The target was an EthD domain-containing protein from Eurotiales.

Target sequence: MPPSTRLKNILFIASFLTFNITVPTLNSKMTLIRVVVFTYRKSGLTLEEFKSYSEQHGHLLKRLASDVFPISHRRSYIAREEKGSDADATETTARNPTTPAKLFLGQQSDFDFDAYTELTFASQEAVQAYVAKTSQPDIAATIAADEEKFLDRPKTGIVFLGDVTEVNNA

Starting minibinder sequence: MSERERLFEEHRARLKRQARALAEAIARRRRAGDDDDDDDAMAEYRVRKLRFLFSLFMPGDPEAERLLRRLVRLMRAR

Structure prediction before any mutation:
């Protein structure tokens, strides 16, 4: 079994400084960095309230980040039913007892998050700038206060995507 | 230096201060015998966030690594 240190080898440094720096050539194709954020609604919120807060939060992030906001910030919501008190306990989870996901295949517990947001950045430096600016004390406090209105913040998941491949119906 | 370099340097310093403050807060809570599932969940979230941010802004920084090891040890203590 490979040692766990292989899973900790995140080589962000010099390995990615291999592109040639001539302005016209460099502009022909960029390596984008994509991040996915999984969010869970705060206890007691309706689906509609969560959506409303989430949309306002996205606009707040854009205002606060200003020139370092990512190229794209796209949120998708899990489609859910609202079954009220008549929900079948075998078809729900403790987190979503009355609002099961519209699930075609798999388990409800795999889809307890309410939304995921894809962030797209032009480079690792763009990620760093966004994170560094939104981590300034006043900005960070404003963001945290807004998140407390609608997120179960400890459950928030953030992951970098690896390679992205696509097959189009040209 | 440049405004971008100043921003990054300030952020790196802030991350270290936050890690030290979090470690002290966890240690104080443990000494007082104050166990709360919500507090533990929030502390675990903050430690995961710091680990990632250290790897992004300060890969291989010895002080950051020492701070992370201390945080992990405090989180595992009863």
């Amino acid at each position: 079994m490979p040692p766990s240190t292989r899973l900790k080898n995140i080589l962000f440094i010099a390995s990615f400084l291999t592109f040639n720096i001539t302005v016209p050539t460099l502009n022909s194709k960029m390596t984008l960095i994509r991040v996915v954020v999984f969010t869970y609604r705060k206890s007691g919120l309706t689906l509609e309230e969560f959506k409303s807060y989430s949309e306002q939060h996205g606009h707040l992030l854009k205002r606060l980040a200003s020139d370092v906001f990512p190229i794209s910030h796209r949120r998708s919501y899990i489609a859910r039913e609202e079954k009220g008190s008549d929900a079948d306990a075998t078809e729900t989870t403790a987190r979503n007892p009355t609002t099961p996901a519209k699930l075609f295949l798999g388990q409800q517990s795999d889809f307890d998050f309410d939304a995921y947001t894809e962030l797209t950045f032009a480079s690792q430096e763009a990620v760093q700038a966004y994170v560094a600016k939104t981590s300034q004390p006043d900005i960070a406090a404003t963001i945290a206060a807004d998140e407390e209105k609608f997120l179960d913040r400890p459950k928030t998941g953030i992951v970098f995507l690896g390679d992205v491949t696509e097959v189009n119906n040209a | 230096m440049s405004e971008r370099e100043r921003l990054f340097e300030e952020h790196r310093a802030r991350l270290k201060r936050q890690a030290r403050a979090l470690a002290e807060a966890i240690a104080r809570r443990r000494r007082a015998g104050d166990d709360d599932d919500d507090d533990d969940a929030m502390a675990e979230y903050r430690v995961r966030k710091l680990r990632f941010l250290f790897s992004l802004f300060m890969p291989g920084d010895p002080e950051a690594e020492r701070l992370l090891r201390r945080l992990v040890r405090l989180m595992r203590a009863r």

All structures and binding changes described here were computed, not measured.

## Mutant 1

Leu7Ala, Ala41Met, Ser55Ala and Leu56Lys came together. Binder Leu7 had touched target Ala132 and Gln136, and Leu56 target Gln124 and Gln128; the others lacked steady contacts. The predicted consequence was far weaker binding, so the starting design remained the incumbent. No reliable pose emerged, perhaps because two hydrophobic contacts gave way to a methyl group and a charge.

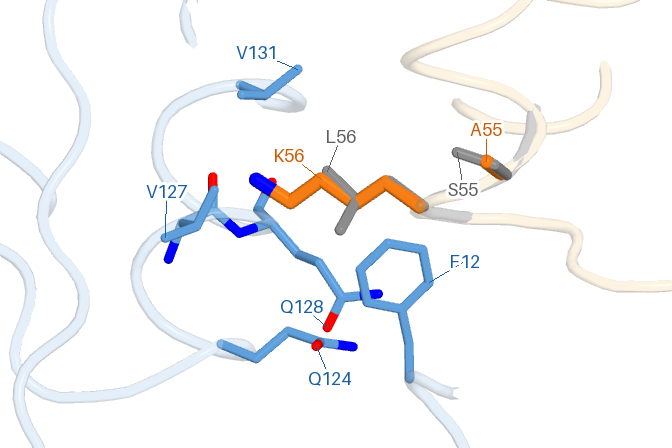
Leu56Lys and Ser55Ala overlaid on the incumbent's pose near target Gln124, Gln128 and Val131, with old side chains gray, new ones orange and target residues blue. Dashes in these pictures mark polar contacts in a single prediction; the text counts only contacts that most of the models share.

## Mutant 2

Leu53Gln replaced a leucine that only grazed target Val131. The change seemed to help predicted binding, and this mutant became the incumbent. Gln53 settled against Val131, and the pose shifted, bringing binder Tyr45 against target Arg153. Glutamine may suit this partly polar spot, offering both methylenes for packing and an amide tip.

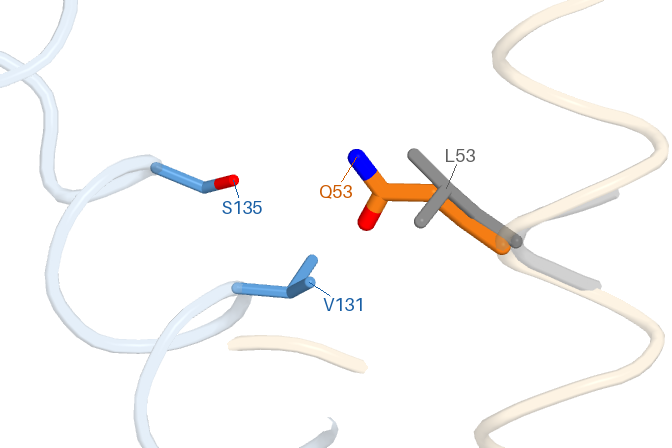
Leu53Gln beside target Val131 and Ser135.

## Mutant 3

Leu7Arg, Phe8Tyr, Arg14Leu and Tyr45Lys altered residues touching, respectively, target Ala132 and Gln136; Gln128, Ala129 and Ala132; Pro137; and Arg153 and Pro154. The mutant was predicted to bind far less tightly than the incumbent and was dropped. It could not be placed confidently, possibly because charges had replaced two packing side chains.

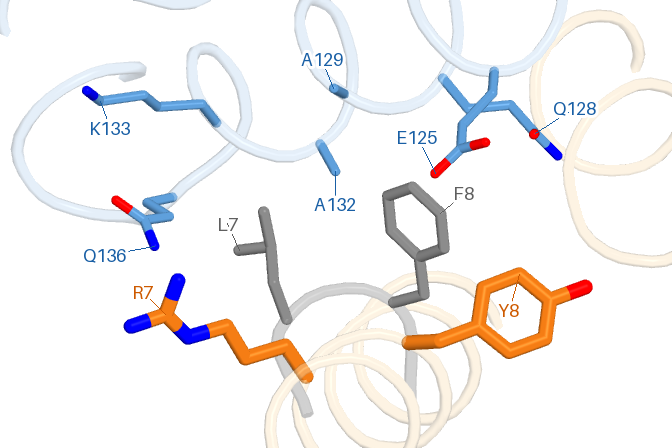
Phe8Tyr and Leu7Arg overlaid on the incumbent's pose near target Gln128, Ala132 and Gln136.

## Mutant 4

Phe8Val removed a ring lying across target Gln128, Ala129 and Ala132. Predicted binding worsened, so Phe8 stayed. Valine reached only Gln128, and binder Arg4 lost its salt bridge to target Glu125. The small target alanines probably leave a surface that takes a broad side chain to cover.

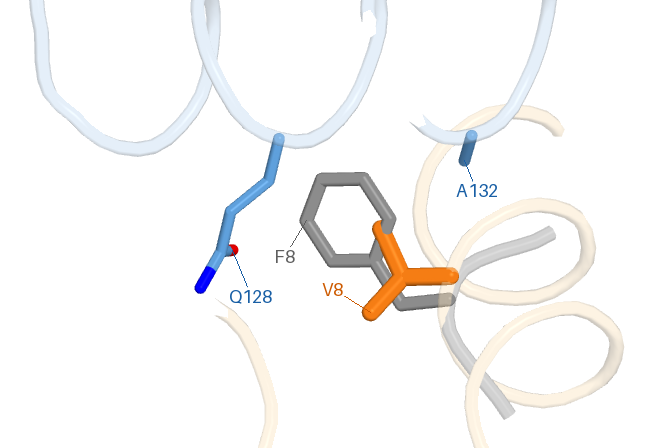
Phe8Val near target Gln128 and Ala132, with the incumbent overlaid on the new pose.

## Mutant 5

Glu9Ala removed a charge with no steady target partner. The change seemed to do little to predicted binding and was not kept. Alanine found no partner either, suggesting a position outside the interface.

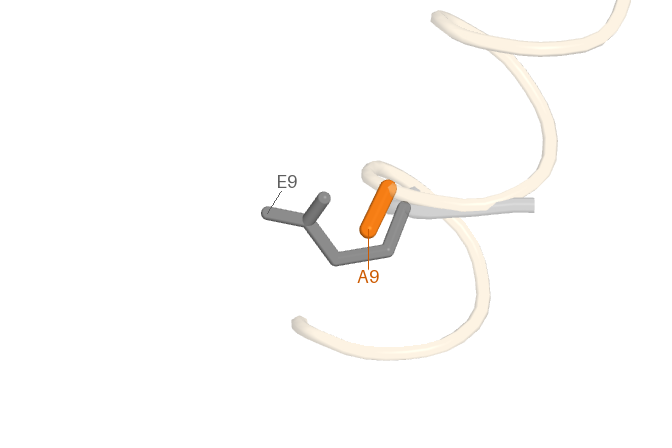
Glu9Ala, with no target residue close enough to draw.

## Mutant 6

Arg4Glu, Ala13Arg, Arg14Glu and Glu65Arg rearranged the binder's charges. Arg4 had paired with target Glu125 and Arg14 had touched target Pro137; the others lacked steady contacts. The mutant was expected to bind far less tightly and was discarded. No dependable pose emerged, though repulsion between binder Glu4 and target Glu125 plausibly contributed.

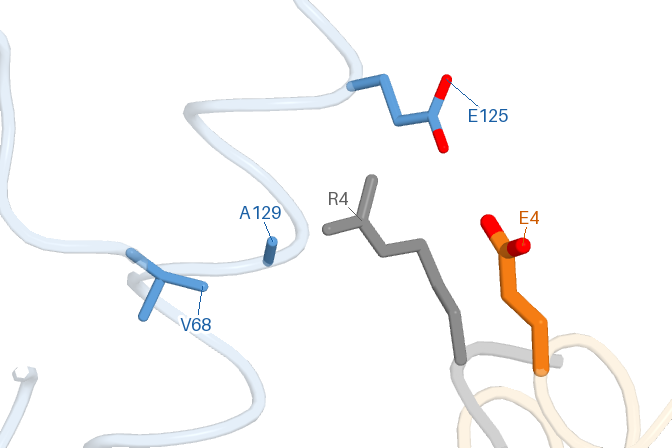
Arg4Glu overlaid on the incumbent's pose near target Glu125 and Ala129.

## Mutant 7

His11Leu replaced a histidine resting on target Ala132. Modelled binding worsened greatly, and His11 stayed. Leucine still touched Ala132, but the pose shifted, separating binder Arg4 from target Glu125 and binder Phe8 from target Gln128. With target Ser135 nearby, this position may need polarity to keep the helix aligned.

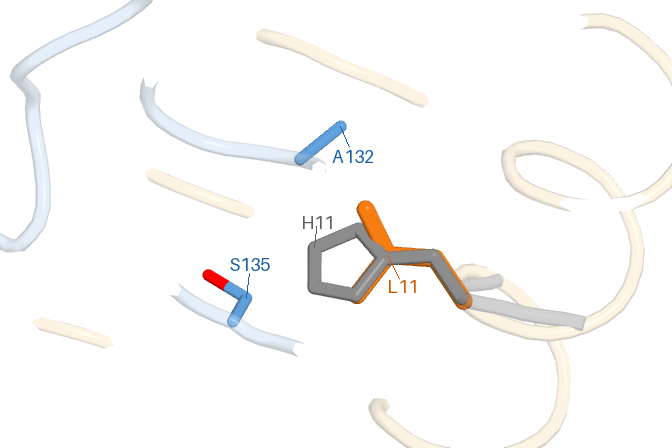
His11Leu near target Ala132 and Ser135, with the incumbent overlaid on the new pose.

## Mutant 8

Arg4Ile, Glu9Ala, His11Gln and Lys49Met were combined. Arg4 had formed the salt bridge with target Glu125 and His11 had touched target Ala132; the others had no steady partners. The changes seemed to help predicted binding, and all four entered the incumbent.

Met49 packed against target Ile158, while Gln11 kept the Ala132 contact and hydrogen-bonded to target Ser135. Ile4 only brushed the target, and binder Arg14 loosened from target Pro137. The new contacts may have outweighed the lost salt bridge, although no single mutation can be credited.

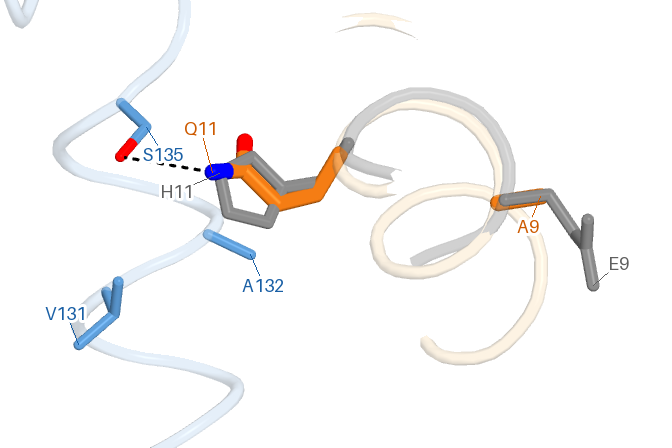
His11Gln and Glu9Ala, with target Val131, Ala132 and Ser135.

## Mutant 9

Ala9Glu and Asp39Ala, both outside the interface, accompanied Gln11Leu and Met49Lys. Gln11 had engaged target Ala132 and Ser135, and Met49 target Ile158. This mutant was predicted to bind far less tightly and was dropped. Leu11 lost the hydrogen bond, and Lys49 left Ile158 and lay near target Arg153. Lost polar pairing and repulsion between positive charges may both have mattered.

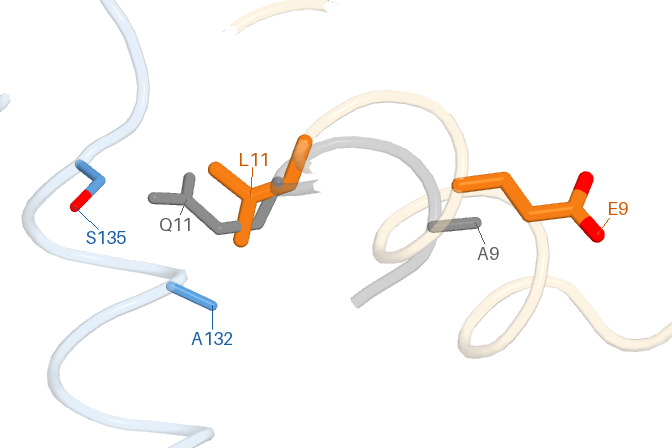
Gln11Leu and Ala9Glu, with target Ala132 and Ser135.

## Mutant 10

Next came Leu7Glu, Arg14Pro, Leu56Tyr and Phe57Tyr. Leu7 had touched target Ala132, Arg14 had skimmed the target around Pro137, and Leu56 and Phe57 together had covered target Val127, Gln128, Val131 and Ala132. Predicted binding fell sharply, and the incumbent stood. The pose was uncertain; proline may have disrupted the first helix, and the tyrosines may have crowded the interface.

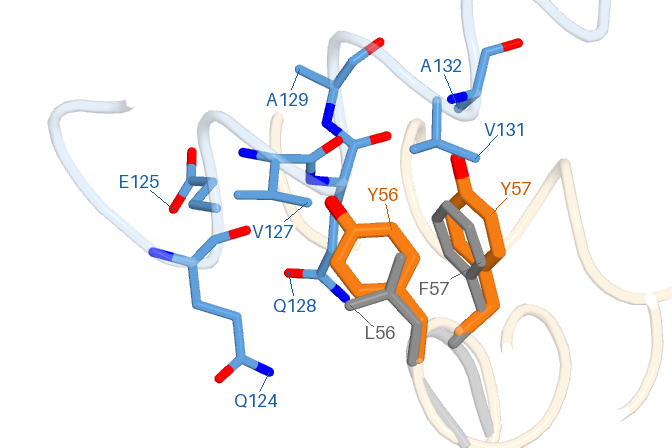
Leu56Tyr and Phe57Tyr overlaid on the incumbent's pose near target Val127, Gln128, Val131 and Ala132.

## Mutant 11

This mutant carried Arg14Lys, Arg48Lys, Gln53Met and Leu56Phe. Arg14 had made only glancing contacts, Arg48 had hydrogen-bonded to the backbone of target Pro154, Gln53 had touched target Val131, and Leu56 target Val127, Gln128 and Val131. The changes seemed to hurt predicted binding badly and were discarded. Without a trustworthy pose the cause was unclear, though even conservative replacements alter reach and shape.

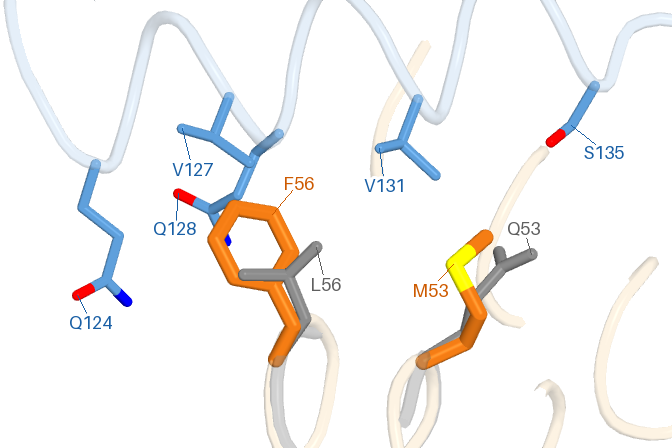
Leu56Phe and Gln53Met overlaid on the incumbent's pose near target Gln128, Val131 and Ser135.

## Mutant 12

Phe8Pro, Glu10Asp, Phe52Val and Leu56Phe followed. Phe8 and Leu56 had lain on the target helix around Gln128, and Phe52 on target Phe160; Glu10 lacked a partner. The mutant was expected to bind far less tightly and was rejected. It had no reliable placement. Proline probably strained the helix, and valine may have been too short to reach Phe160.

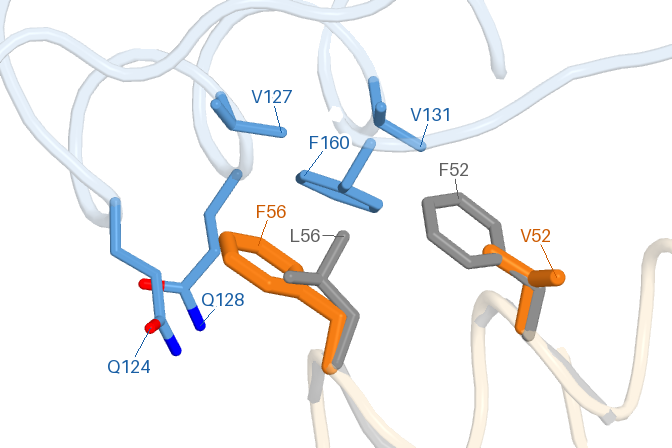
Leu56Phe and Phe52Val overlaid on the incumbent's pose near target Gln128, Val131 and Phe160.

## Mutant 13

Gln11His and Arg14Leu came with Ala43Met and Glu65Asp, two positions without steady contacts. Gln11 had engaged target Ala132 and Ser135, while Arg14 had only skimmed the surface. Predicted binding improved, and all four were carried forward.

Leu14 packed against target Pro137, His11 kept the Ala132 contact without the Ser135 hydrogen bond, and Met43 and Asp65 gained no partners. Leucine plausibly suited the nonpolar proline ring, but its contribution was not isolated.

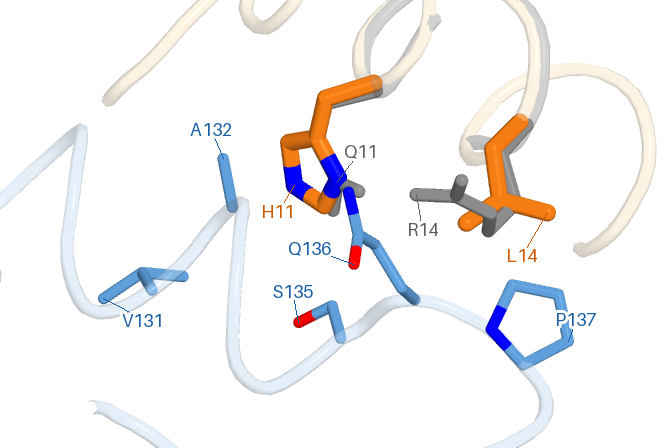
Gln11His and Arg14Leu beside target Ala132, Ser135 and Pro137.

## Mutant 14

Phe8Asp, His11Leu, Arg20Ala and Tyr45Leu were combined. Phe8 and His11 had shared target Ala132, Tyr45 had touched target Arg153 and Pro154, and Arg20 had no partner. The changes seemed to hurt modelled binding severely and were dropped. No clear pose formed. Besides repeating His11Leu, the mutant put a short acid in place of the Phe8 ring, probably sacrificing packing.

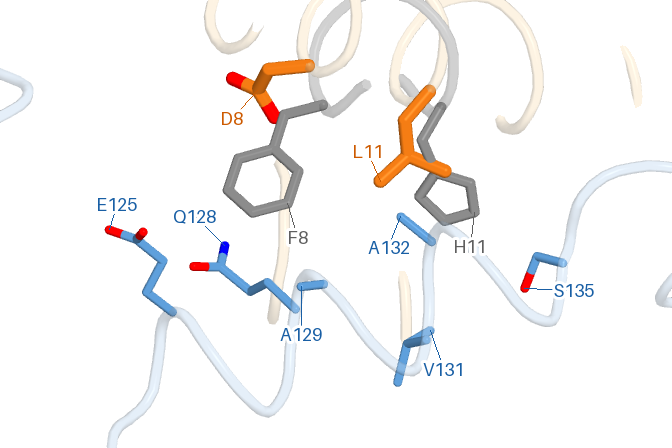
Phe8Asp and His11Leu overlaid on the incumbent's pose near target Glu125, Ala132 and Ser135.

## Mutant 15

His11Tyr, Ala41Glu, Tyr45Phe and Phe52Tyr changed residues touching, respectively, target Ala132; Pro154; Arg153 and Pro154; and Phe160. The mutant was predicted to bind far less tightly and was set aside. Its pose was too uncertain to explain why, though tyrosine may be too bulky at position 11.

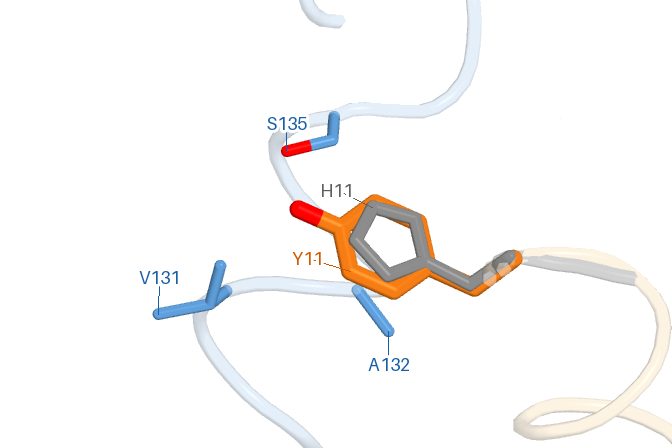
His11Tyr overlaid on the incumbent's pose near target Val131, Ala132 and Ser135.

## Mutant 16

Arg69Glu reversed a charge on the binder's third helix that had no steady target contact. Predicted binding held about level, and the incumbent stayed. Glutamate also lacked a partner, probably lying too far away to matter.

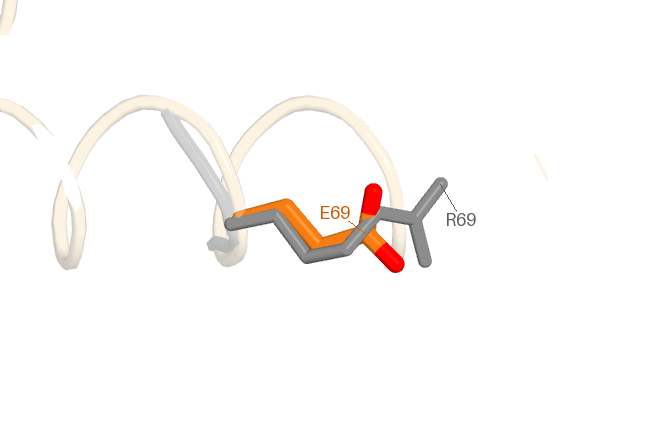
Arg69Glu, with no target residue close enough to draw.

## Mutant 17

Ile4Glu, His11Leu, Ala13Arg and Ala41Glu came together. Ile4 had brushed target Glu125 and Ala129, His11 had touched target Ala132, and Ala41 target Pro154; Ala13 had no partner. The changes seemed to hurt predicted binding greatly and were rejected.

Glu4 and Arg13 made no steady contacts. Glu41 formed a salt bridge with target Lys155 but also approached the like-charged target Asp152. Leu11 still touched Ala132, yet the pose shifted and binder Leu7 and Phe8 lost packing, suggesting the same misalignment seen with His11Leu alone.

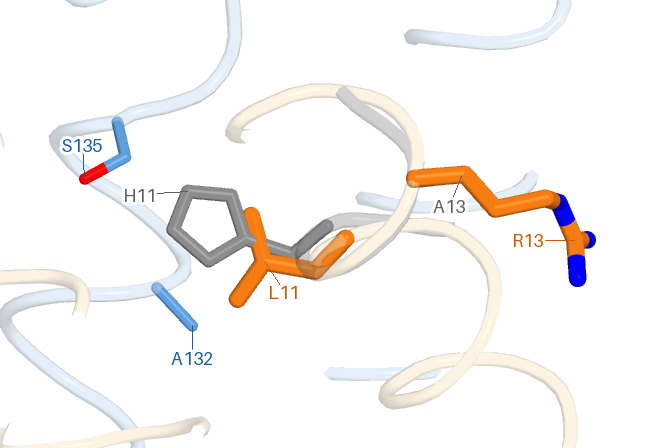
His11Leu and Ala13Arg with target Ala132 and Ser135, the incumbent overlaid on the new pose.

## Mutant 18

Leu7Glu, Phe8Tyr, Tyr45Met and Phe52Leu replaced residues lying, respectively, on target Ala132; Glu125, Gln128, Ala129 and Ala132; Arg153 and Pro154; and Phe160. The mutant was expected to bind far less tightly and was not kept. Met45 and Leu52 retained their partners, but Glu7 lost contact, Tyr8 only grazed the target, and binder Leu56 stopped packing against target Gln128. The damage therefore probably centred on the binder's first helix.

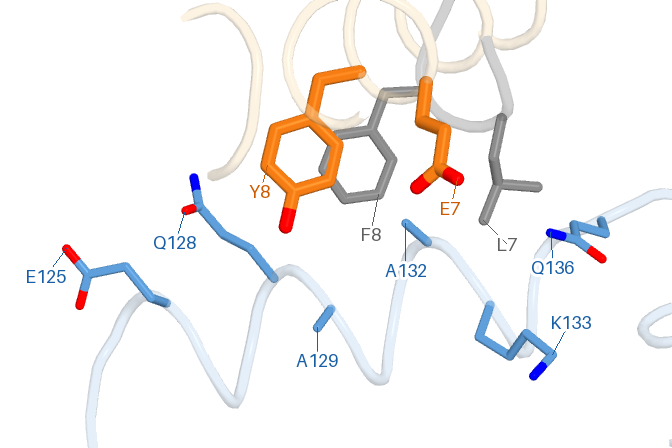
Phe8Tyr and Leu7Glu near target Glu125, Gln128, Ala129 and Ala132.

## What the predictions favored

Mutant 13 was the best design, with far better predicted binding than the start and a confidently modelled interface. It carried Arg4Ile, Glu9Ala, Arg14Leu, Ala43Met, Lys49Met, Leu53Gln and Glu65Asp.

Final sequence: MSEIERLFAEHRALLKRQARALAEAIARRRRAGDDDDDDDAMMEYRVRMLRFQFSLFMPGDPEADRLLRRLVRLMRAR

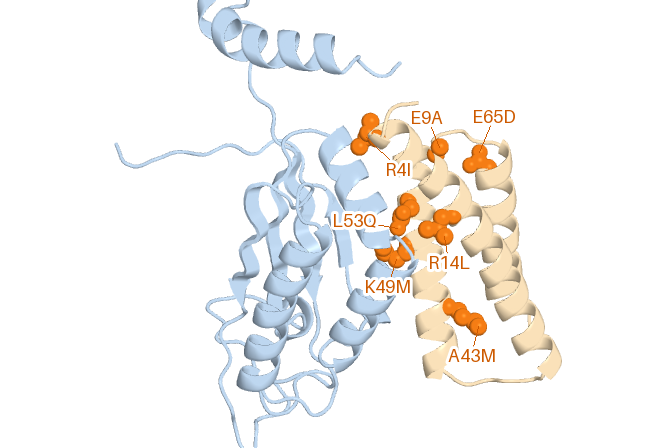
The final complex, with the target pale blue, the binder pale orange and side chains differing from the start as orange spheres.

The predictions favored mostly hydrophobic coverage of the target helix from Glu125 to Ala132, supplied by binder Leu7, Phe8, Leu56 and Phe57. Alongside these, they preferred glutamine at binder position 53 and a medium-sized polar residue, histidine or glutamine, at 11. Single mutations supported the choices at 8, 11 and 53; the other preferences rested on contacts and combined mutations.

Around that core, the favored design set nonpolar Leu14, Met49 and Phe52 against target Pro137, Ile158 and Phe160, respectively. Uncharged binder Ala41, Met42 and Tyr45 covered the target's Arg153 and Pro154 patch, and binder Arg48 hydrogen-bonded to the Pro154 backbone.

The predictions argued against valine at binder position 8 and leucine at 11. Less directly, they disfavored charges at 7, 8, 41, 45, 49 or 56, aromatic rings at 56, and prolines within the first helix.